# An antibody on the edge of a bacterial co-chaperonin

The surface covered here is built from both strands and loops. It takes in the first few residues of the target chain, a small loop of short side chains, a patch of neighbouring strands, and a turn crowded with acidic residues. The target is the 10 kDa chaperonin from Actinomycetes, a protein that works as a partner to the larger 60 kDa chaperonin in protein folding. The binder is an antibody Fv, a heavy-chain and a light-chain variable domain.

Target sequence: MARSEITAQPTSARDGLELSFESANADGNSVANTGQQVTVVRSSASSDRLVTQVTGGVVRGLALNDPDVTVPAGSTVVLGPWPTIYNQDDGTVHLDYDDETSLEVAVIEVG

Starting antibody, heavy-chain and light-chain: VH: QVQLKQSGPGLVQPSQSLSITCTVSGFSLSDQRVHWVRQSPGKGLEWLGVILPRGRVKYNTPFTSRLSINKDNSKSQVFFKMNSLQSNDTAIYYCARLTLNRDDSEIYWGQGTLVTVSA VL: DILLTQSPVILSVSPGERVSFSCRASQSVSDYLHWYQQRTNGSPRLLIKYASELVSGIPSRFSGSGSGTDFTLSINSVESEDIADYYCQQKHDGIITFGAGTKLELK

Structure prediction before any mutation:
């Protein structure tokens, strides 16, 4: 099975959002990206984890770099929002993990 | 259909290098990671390392100084090279997909390459 | 690195008996512990994932239990086709380790 898509959870101005998390996928995750999504990575690990945003964007014929974000042990990190130039051809941003274990992921659509 | 096919068996002199090519089909190396595992009677199964879709590698700690994994996505080939072999490196070497998720699992092994390091 | 210690080294049983395989981790791996079977001349086959989840296609006589550091694989009624080596496996910080294995043989 390939990369798993995480469906964004919309917020509202009048109601709160109780986040629903899912386990990070060993082959990575994808997030539909319009510039309005943030991704919450929650770690229950005892050591640091590395999350890579795998970009699909090309500027002047050169591929964009894939930035790494450290998720410290036991912490929660928020990624994005991302400019859409980072999207893959299908309109998603890809997330890769050096170690997906003890990571949970949720996506919020803001606005 | 997923397959991983390895180069044939090898006899290696002590202190020399081992090279194995793993040719994959049924999936793309740009989408999936490939692991290397060896098996010997004395140590059982021993994970050696992995190459990720974007080319980043992770090696098991004892092998970091002498192991190199590379790939060519267009040829669907992963290249395993290990230097400075000794007799205790005699083993069957496998390339493999070892993906476990709670919803599914993708476990596929190459046929193995018997590597004998003469004493 | 996390060390997985499997015991015993060899289990000798008669068909129909219940057997248990032990795997102990040097530090907690939560439920990220998996069990493989390897028959003579075969590749390792995944039996149990995440400590207790039976993999599709694996006979229901196999089960797994435990979390943290102590894990057990059980066969409730051994059949002759179950004669094999059994390994536990975990992943931590991107490093995979296997236990040294337990051999199941007939008396």
């Amino acid at each position: 099975m390939a990369r798993s898509e995480i469906t964004a959870q919309p917020t509202s101005a009048r109601d709160g959002l109780e986040l629903s998390f899912e386990s990070a996928n060993a082959d990575g995750n994808s997030v539909a990206n319009t510039g309005q999504q943030v991704t919450v990575v929650r770690s229950s690990a005892s050591s640091d984890r590395l999350v890579t945003q795998v970009t699909g964007g090309v500027v002047r014929g050169l591929a964009l770099n894939d930035p790494d974000v450290t998720v410290p042990a036991g912490s929660t990190v928020v990624l994005g929002p991302w400019p859409t130039i980072y999207n893959q051809d299908d309109g998603t941003v890809h997330l890769d993990y050096d170690d997906e274990t003890s990571l949970e992921v949720a996506v919020i659509e803001v606005g | 259909q997923v397959q991983l096919k390895q180069s044939g068996p090898g006899l290696v002199q002590p202190s020399q290098s081992l090279s194995i090519t793993c040719t994959v089909s049924g999936f793309s190396l740009s989408d999936q990671r490939v692991h290397w595992v060896r098996q010997s009677p004395g140590k059982g199964l021993e994970w050696l390392g992995v190459i990720l879709p974007r080319g980043r590698v992770k090696y098991n700690t004892p092998f970091t100084s002498r192991l190199s994994i590379n790939k060519d996505n267009s040829k669907s080939q992963v290249f395993f090279k290990m230097n400075s072999l000794q007799s205790n490196d005699t083993a069957i070497y496998y390339c493999a997909r070892l993906t476990l998720n709670r919803d599914d699992s993708e476990i596929y092994w190459g046929q193995g390459t018997l590597v004998t390091v003469s004493a | 690195d996390i060390l997985l210690t499997q015991s015993p080294v060899i289990l000798s049983v008669s068909p129909g008996e219940r057997v248990s395989f032990s795997c102990r981790a040097s530090q907690s791996v939560s439920d990220y512990l998996h069990w493989y079977q390897q028959r003579t001349n075969g590749s390792p086959r995944l039996l149990i994932k995440y400590a207790s989840e039976l993999v599709s296609g694996i006979p229901s006589r196999f089960s797994g239990s435990g979390s943290g550091t102590d894990f057990t694989l059980s066969i409730n009624s051994v059949e002759s086709e179950d004669i094999a080596d059994y390994y536990c496996q975990q992943k931590h910080d991107g490093i995979i380790t296997f236990g040294a294995g337990t051999k199941l043989e007939l008396k």

Residues are numbered sequentially along each chain. Every structure and every outcome below comes from computation; nothing has been tested at the bench.

On the target, M1, A2 and R3 form one edge of the site, and N25, A26 and D27 form the small loop. L50, T52, V54, D66 and D68 lie on or near the strand patch. The acidic turn runs through D96, D98, D99 and E100 to T101 and S102. In the starting model, the heavy chain covers the N-terminus, the small loop and the strands, while the light chain sits over the acidic turn. Each trial changes one or two residues of the current best design, called the template.

## The small loop and the acidic turn

Trial 1 is R33K, in heavy-chain CDR-H1. The interaction between the target and the R33K variant is predicted to be essentially unaffected, so the template stays as it was. The side chain of heavy-chain R33 hydrogen-bonds to the backbone of target A26 and Y97. K33 keeps the A26 bond and loses the one to Y97, and heavy-chain D104 no longer packs against target M1. Lysine is also long and positively charged, which may be why so little changes.

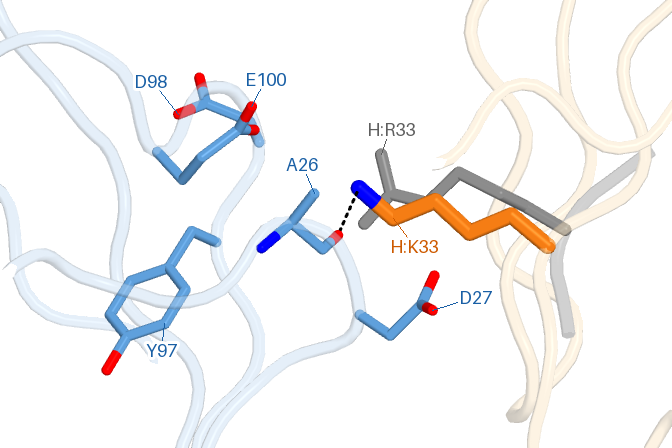
Close-up of heavy-chain R33K, with the old side chain in gray, the new one in orange, and target residues A26, D27, Y97, D98 and E100 in blue. The close-ups each come from a single predicted structure, whose polar contacts are dashed; a bond that most other predictions lack is treated as absent in the text.

Trial 2 is Y32S, in light-chain CDR-L1. Binding-wise, the Y32S variant is predicted to be impaired, and the template is kept. Light-chain Y32 lies against target T101 and S102, and its side chain hydrogen-bonds to the backbone of S102. S32 only grazes T101. Elsewhere, heavy-chain K58 gains a salt bridge with target D98, while heavy-chain T99 loses its hydrogen bond to D27. A likely reason for the setback is size: serine has no aromatic ring with which to cover this part of the turn.

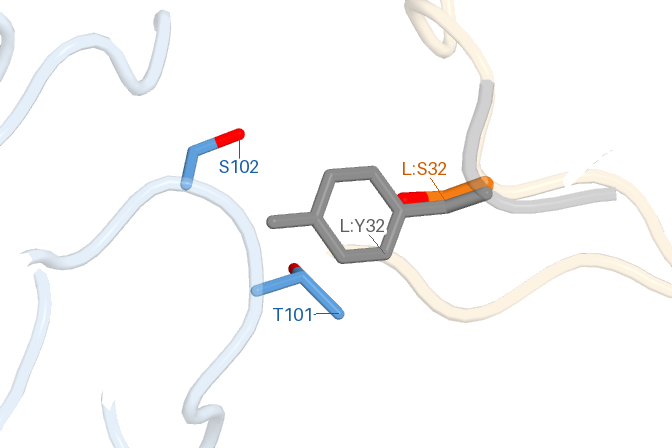
Close-up of light-chain Y32S beside target residues T101 and S102.

## The N-terminal edge

Trial 3 combines two heavy-chain mutations, Q32Y in CDR-H1 and V57T in CDR-H2. The double variant, modelled in complex with the target, is seemingly no different as a binder, and the template does not change. Q32 makes only passing contact with target M1, A2 and D27, whereas Y32 packs against A2. Position 57 has no steady contact with the target before or after. Meanwhile heavy-chain E106 loses both its packing on M1 and its hydrogen bond to the M1 backbone. The gain at A2 and the loss at M1 may offset each other, though the pair cannot be separated here.

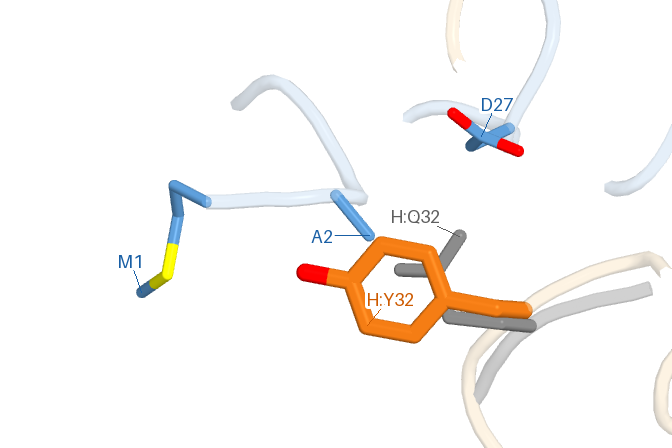
Close-up of heavy-chain Q32Y near target residues M1, A2 and D27.

Trial 4 is D104S, in heavy-chain CDR-H3. When D104S is introduced, the complex with the target is predicted to be no different in strength, so the template stands. D104 packs against target M1; the shorter S104 has no steady contact with the target. The lost packing probably contributed little.

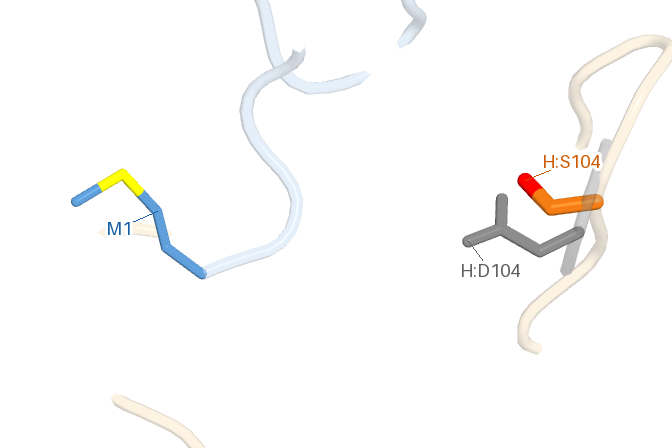
Close-up of heavy-chain D104S near target residue M1.

Trial 5 keeps D104S and adds R33H, both in the heavy chain. The interaction between the target and this double variant is predicted to be about as strong as before, and the template is retained. H33 gives up both of R33's hydrogen bonds, to the backbone of A26 and Y97, and merely brushes A26, D27 and Y97. S104 again leaves M1 uncovered. Two salt bridges appear elsewhere: heavy-chain D31 with target R3, and heavy-chain R97 with target D27. These new charge pairs may make up for what is lost at position 33.

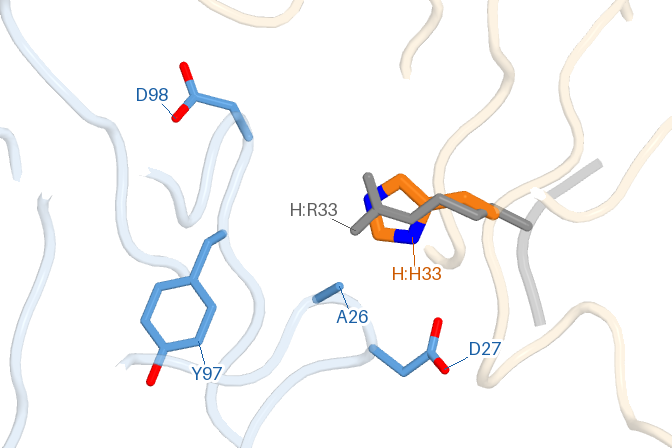
Close-up of heavy-chain R33H near target residues A26, D27, Y97 and D98.

## The two CDR3 loops

Trial 6 is H92R, in light-chain CDR-L3. Binding-wise, the H92R variant is predicted to be unchanged, and the template carries on. H92 lightly touches target S46, S47 and D99. R92 makes a hydrogen bond to T101 through its own backbone and another to S102 through its side chain. Heavy-chain R33 also gains a salt bridge with E100, and light-chain D93 a hydrogen bond to S46. Against that, heavy-chain T99 loses its bond to D27, heavy-chain E106 its bond to the M1 backbone, and light-chain D93 its backbone bond to D99. The gains and losses plausibly balance.

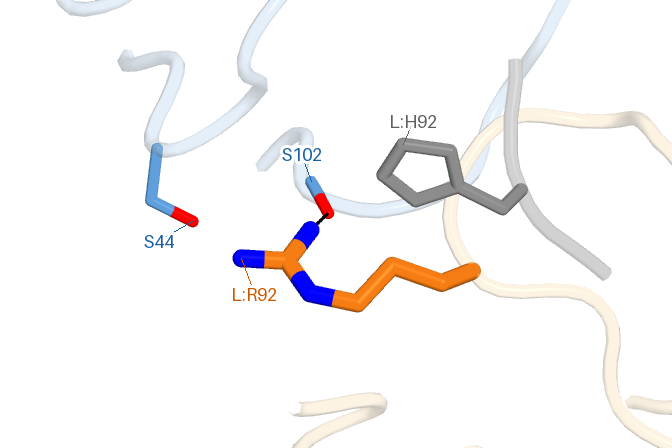
Close-up of light-chain H92R, with the old binder laid onto the new pose and target residues S44 and S102 drawn.

Trial 7 is E106S, in heavy-chain CDR-H3. The E106S variant, modelled in complex with the target, is seemingly no different as a binder, leaving the template in place. E106 packs on target M1 and its side chain hydrogen-bonds to the M1 backbone; S106 barely reaches M1. As with D104, the M1 contact appears to be worth little by itself.

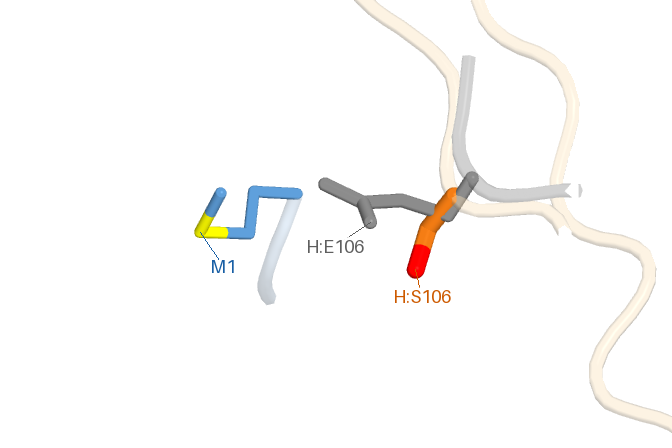
Close-up of heavy-chain E106S near target residue M1.

Trial 8 is L100N, also in heavy-chain CDR-H3. When L100N is introduced, the complex with the target is predicted to be far weaker, and the template is kept. L100 makes only slight contact with target A26 and E100. The model of the N100 variant does not settle on a trustworthy binding arrangement, so its contacts cannot be compared. Asparagine is polar where leucine is hydrophobic, but the few contacts of L100 do not explain so large a drop.

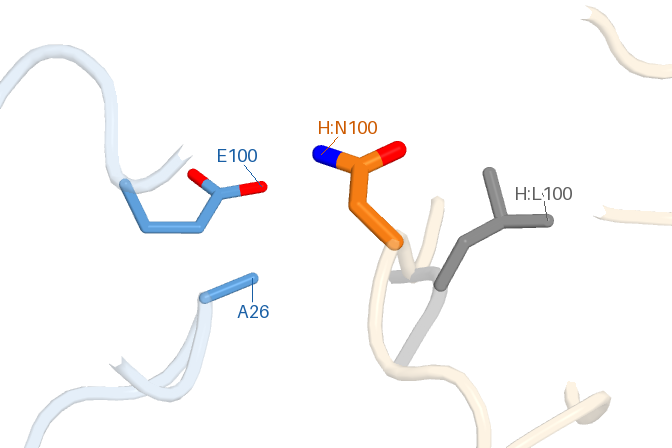
Close-up of heavy-chain L100N near target residues A26 and E100.

## Heavy-chain CDR-H1 and CDR-H2

Trial 9 pairs Q32Y in heavy-chain CDR-H1 with P53Q in CDR-H2. The interaction between the target and this double variant is predicted to benefit, and it becomes the new template. Y32 packs on target A2 and D27, and its side chain hydrogen-bonds to the A2 backbone. P53 has no steady contact, while the side chain of Q53 hydrogen-bonds to the D27 backbone. Nearby, heavy-chain S30 makes a backbone hydrogen bond to R3, and D31 packs on A2 and forms a salt bridge with R3. The M1 contacts of D104 and E106 disappear. Glutamine offers a polar side chain that proline lacks, which may help, but no trial separates P53Q from Q32Y.

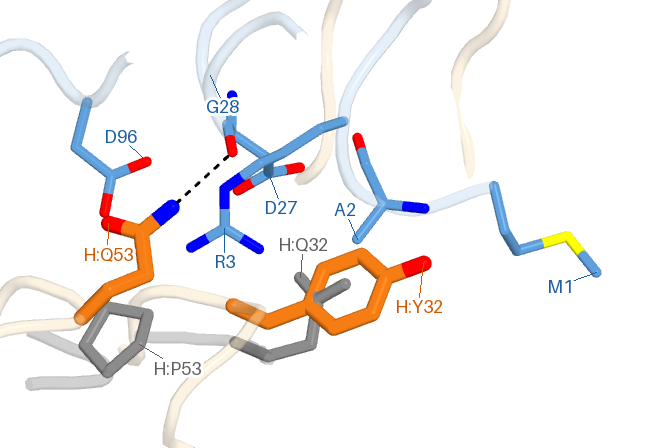
Close-up of heavy-chain Q32Y and P53Q, with target residues M1, A2, R3, D27, G28 and D96 drawn.

Trial 10 is R56M, in heavy-chain CDR-H2. Binding-wise, the R56M variant is predicted to be level with the template, which stays. R56 forms a salt bridge with target D68; M56 packs on L50 instead. Heavy-chain R54 also loses its salt bridge with D66. Hydrophobic contact between methionine and leucine may compensate for the missing charge pairs.

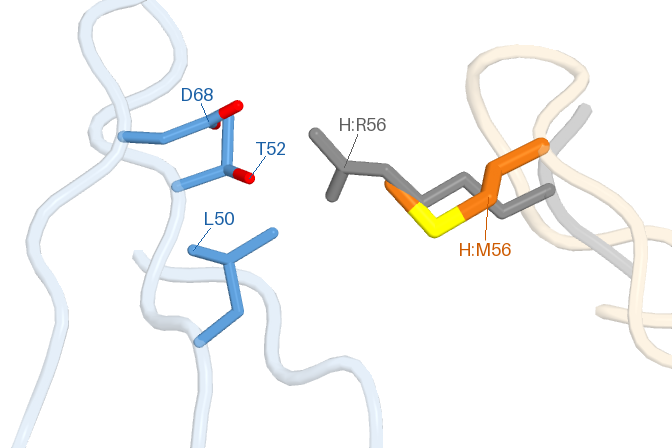
Close-up of heavy-chain R56M near target residues L50, T52 and D68.

Trial 11 returns to R33K, now on the template carrying Y32 and Q53. The R33K variant, modelled in complex with the target, is seemingly a stronger binder, and it becomes the template. Here K33 keeps both side-chain hydrogen bonds, to the backbone of A26 and of Y97. Since R33 already made the same two, the contacts do not explain the gain. They do differ from trial 1, where lysine lost the bond to Y97.

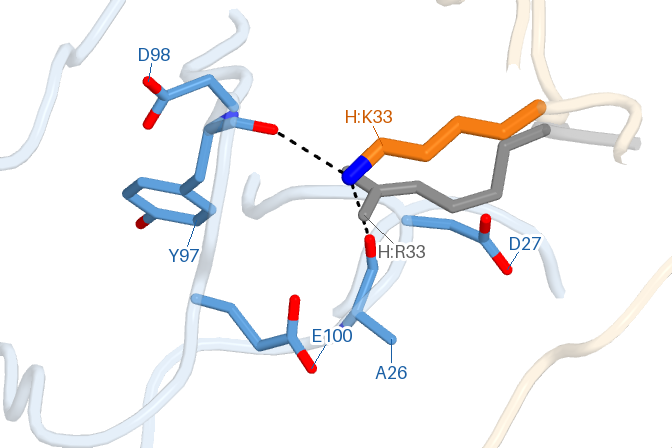
Close-up of heavy-chain R33K on the later template, with target residues A26, D27, Y97, D98 and E100 drawn.

## Back to the CDR3 loops, and the rim of CDR-H1

Trial 12 joins N101I in heavy-chain CDR-H3 to K91H in light-chain CDR-L3. When the two are introduced, the complex with the target is predicted to be far weaker, so the template is unchanged. The side chain of N101 hydrogen-bonds to the A26 backbone; I101 packs on N25 and A26 without that bond. K91 packs on D99 and T101 and forms a salt bridge with E100; H91 keeps a hydrogen bond to E100 and packing on T101. Light-chain D93 trades its backbone bond to D99 for one to T101, and adds a hydrogen bond to S46. Isoleucine's side chain cannot hydrogen-bond, and histidine is a weaker positive charge than lysine. Either could be to blame, and the trial cannot say which.

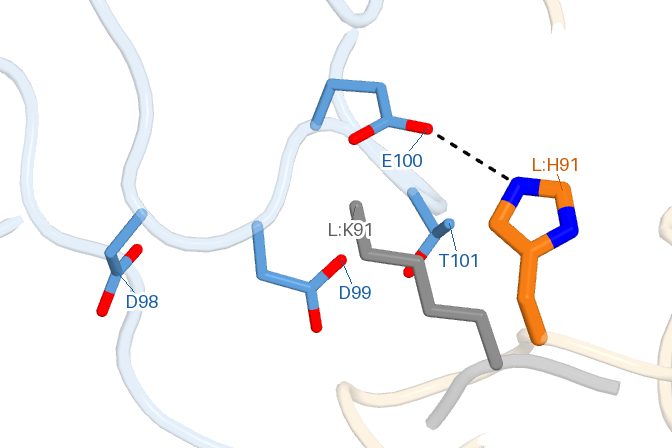
Close-up of light-chain K91H near target residues D98, D99, E100 and T101.

Trial 13 is S30N, in heavy-chain CDR-H1. The interaction between the target and the S30N variant is predicted to be unaffected, and the template remains. Both S30 and N30 hydrogen-bond to target R3 through their own backbone, which may be why the side chain matters little.

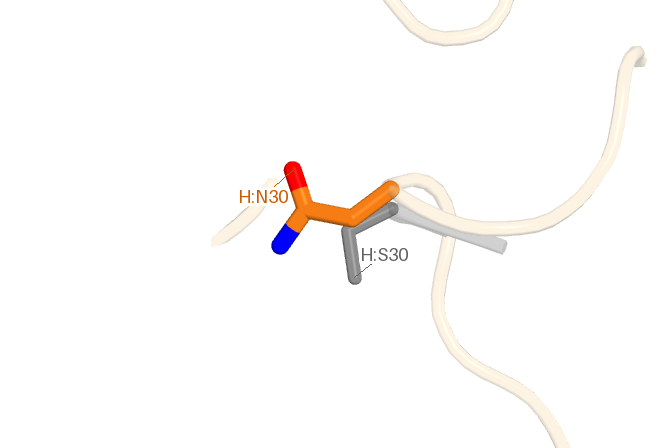
Close-up of heavy-chain S30N, where no target residue is close enough to be drawn.

## The strand patch and the N-terminus

Trial 14 is R54Q, in heavy-chain CDR-H2. Binding-wise, the R54Q variant is predicted to be improved, and it becomes the template. R54 packs on target V54 and forms a salt bridge with D66. Q54 packs on T52 and hydrogen-bonds to D96, while heavy-chain R56 gains packing on L50. Glutamine is neutral yet can still hydrogen-bond, so this spot seems not to need a full charge.

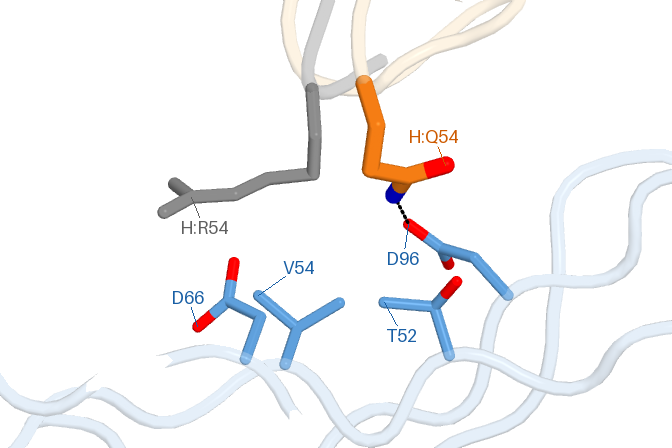
Close-up of heavy-chain R54Q near target residues T52, V54, D66 and D96.

Trial 15 is D31W, in heavy-chain CDR-H1. The D31W variant, modelled in complex with the target, is seemingly a much weaker binder, and the template is kept. D31 packs on A2 and forms a salt bridge with R3. W31 only skims A2, R3 and D27, and heavy-chain K33 loses its hydrogen bond to the A26 backbone. Tryptophan is bulky and carries no negative charge to pair with R3, a likely reason for the loss.

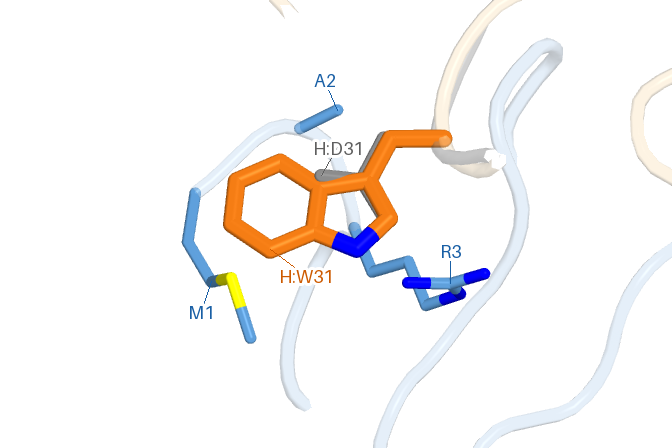
Close-up of heavy-chain D31W near target residues M1, A2 and R3.

The best design is therefore the template from trial 14, with heavy-chain Q32Y, R33K, P53Q and R54Q. It is predicted to bind far better than the starting antibody.

Final antibody, heavy-chain and light-chain: VH: QVQLKQSGPGLVQPSQSLSITCTVSGFSLSDYKVHWVRQSPGKGLEWLGVILQQGRVKYNTPFTSRLSINKDNSKSQVFFKMNSLQSNDTAIYYCARLTLNRDDSEIYWGQGTLVTVSA VL: DILLTQSPVILSVSPGERVSFSCRASQSVSDYLHWYQQRTNGSPRLLIKYASELVSGIPSRFSGSGSGTDFTLSINSVESEDIADYYCQQKHDGIITFGAGTKLELK

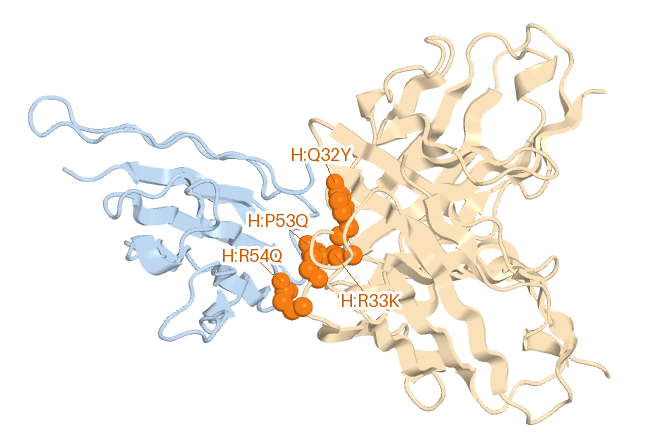
The whole final complex, with the target in pale blue, the binder in pale orange, and the side chains that differ from the start as orange spheres.

## What this target wants from a binder

At the N-terminal edge, the predictions favor an acidic residue at heavy-chain 31, facing target R3, and speak against a bulky tryptophan there. A tyrosine at 32 can cover A2, and a glutamine at 53 can reach the D27 backbone. Those two are favored together; tyrosine paired with V57T brought no gain. Contacts to M1 look dispensable, since serine at either 104 or 106 costs little.

At the small loop, heavy-chain 33 tolerates arginine or lysine, with lysine favored only once Y32 and Q53 are present. Histidine held level alongside D104S. Leucine at 100 is worth keeping, even though its contacts do not show why. Asparagine at 101 is a cautious keep, because its replacement was tried only together with K91H.

On the strand patch, a neutral, hydrogen-bonding glutamine is favored over arginine at heavy-chain 54. Position 56 accepts either a positive charge near D68 or a hydrophobic side chain against L50.

Over the acidic turn, light-chain 32 favors an aromatic tyrosine over a small serine. A lysine at light-chain 91 suits D99 and E100 on charge grounds, with the same caution as for N101. Light-chain 92 looks permissive. The broad advice is to match charge at R3 and the acidic turn, keep side chains that can hydrogen-bond to the small loop, and avoid trading either for bulk.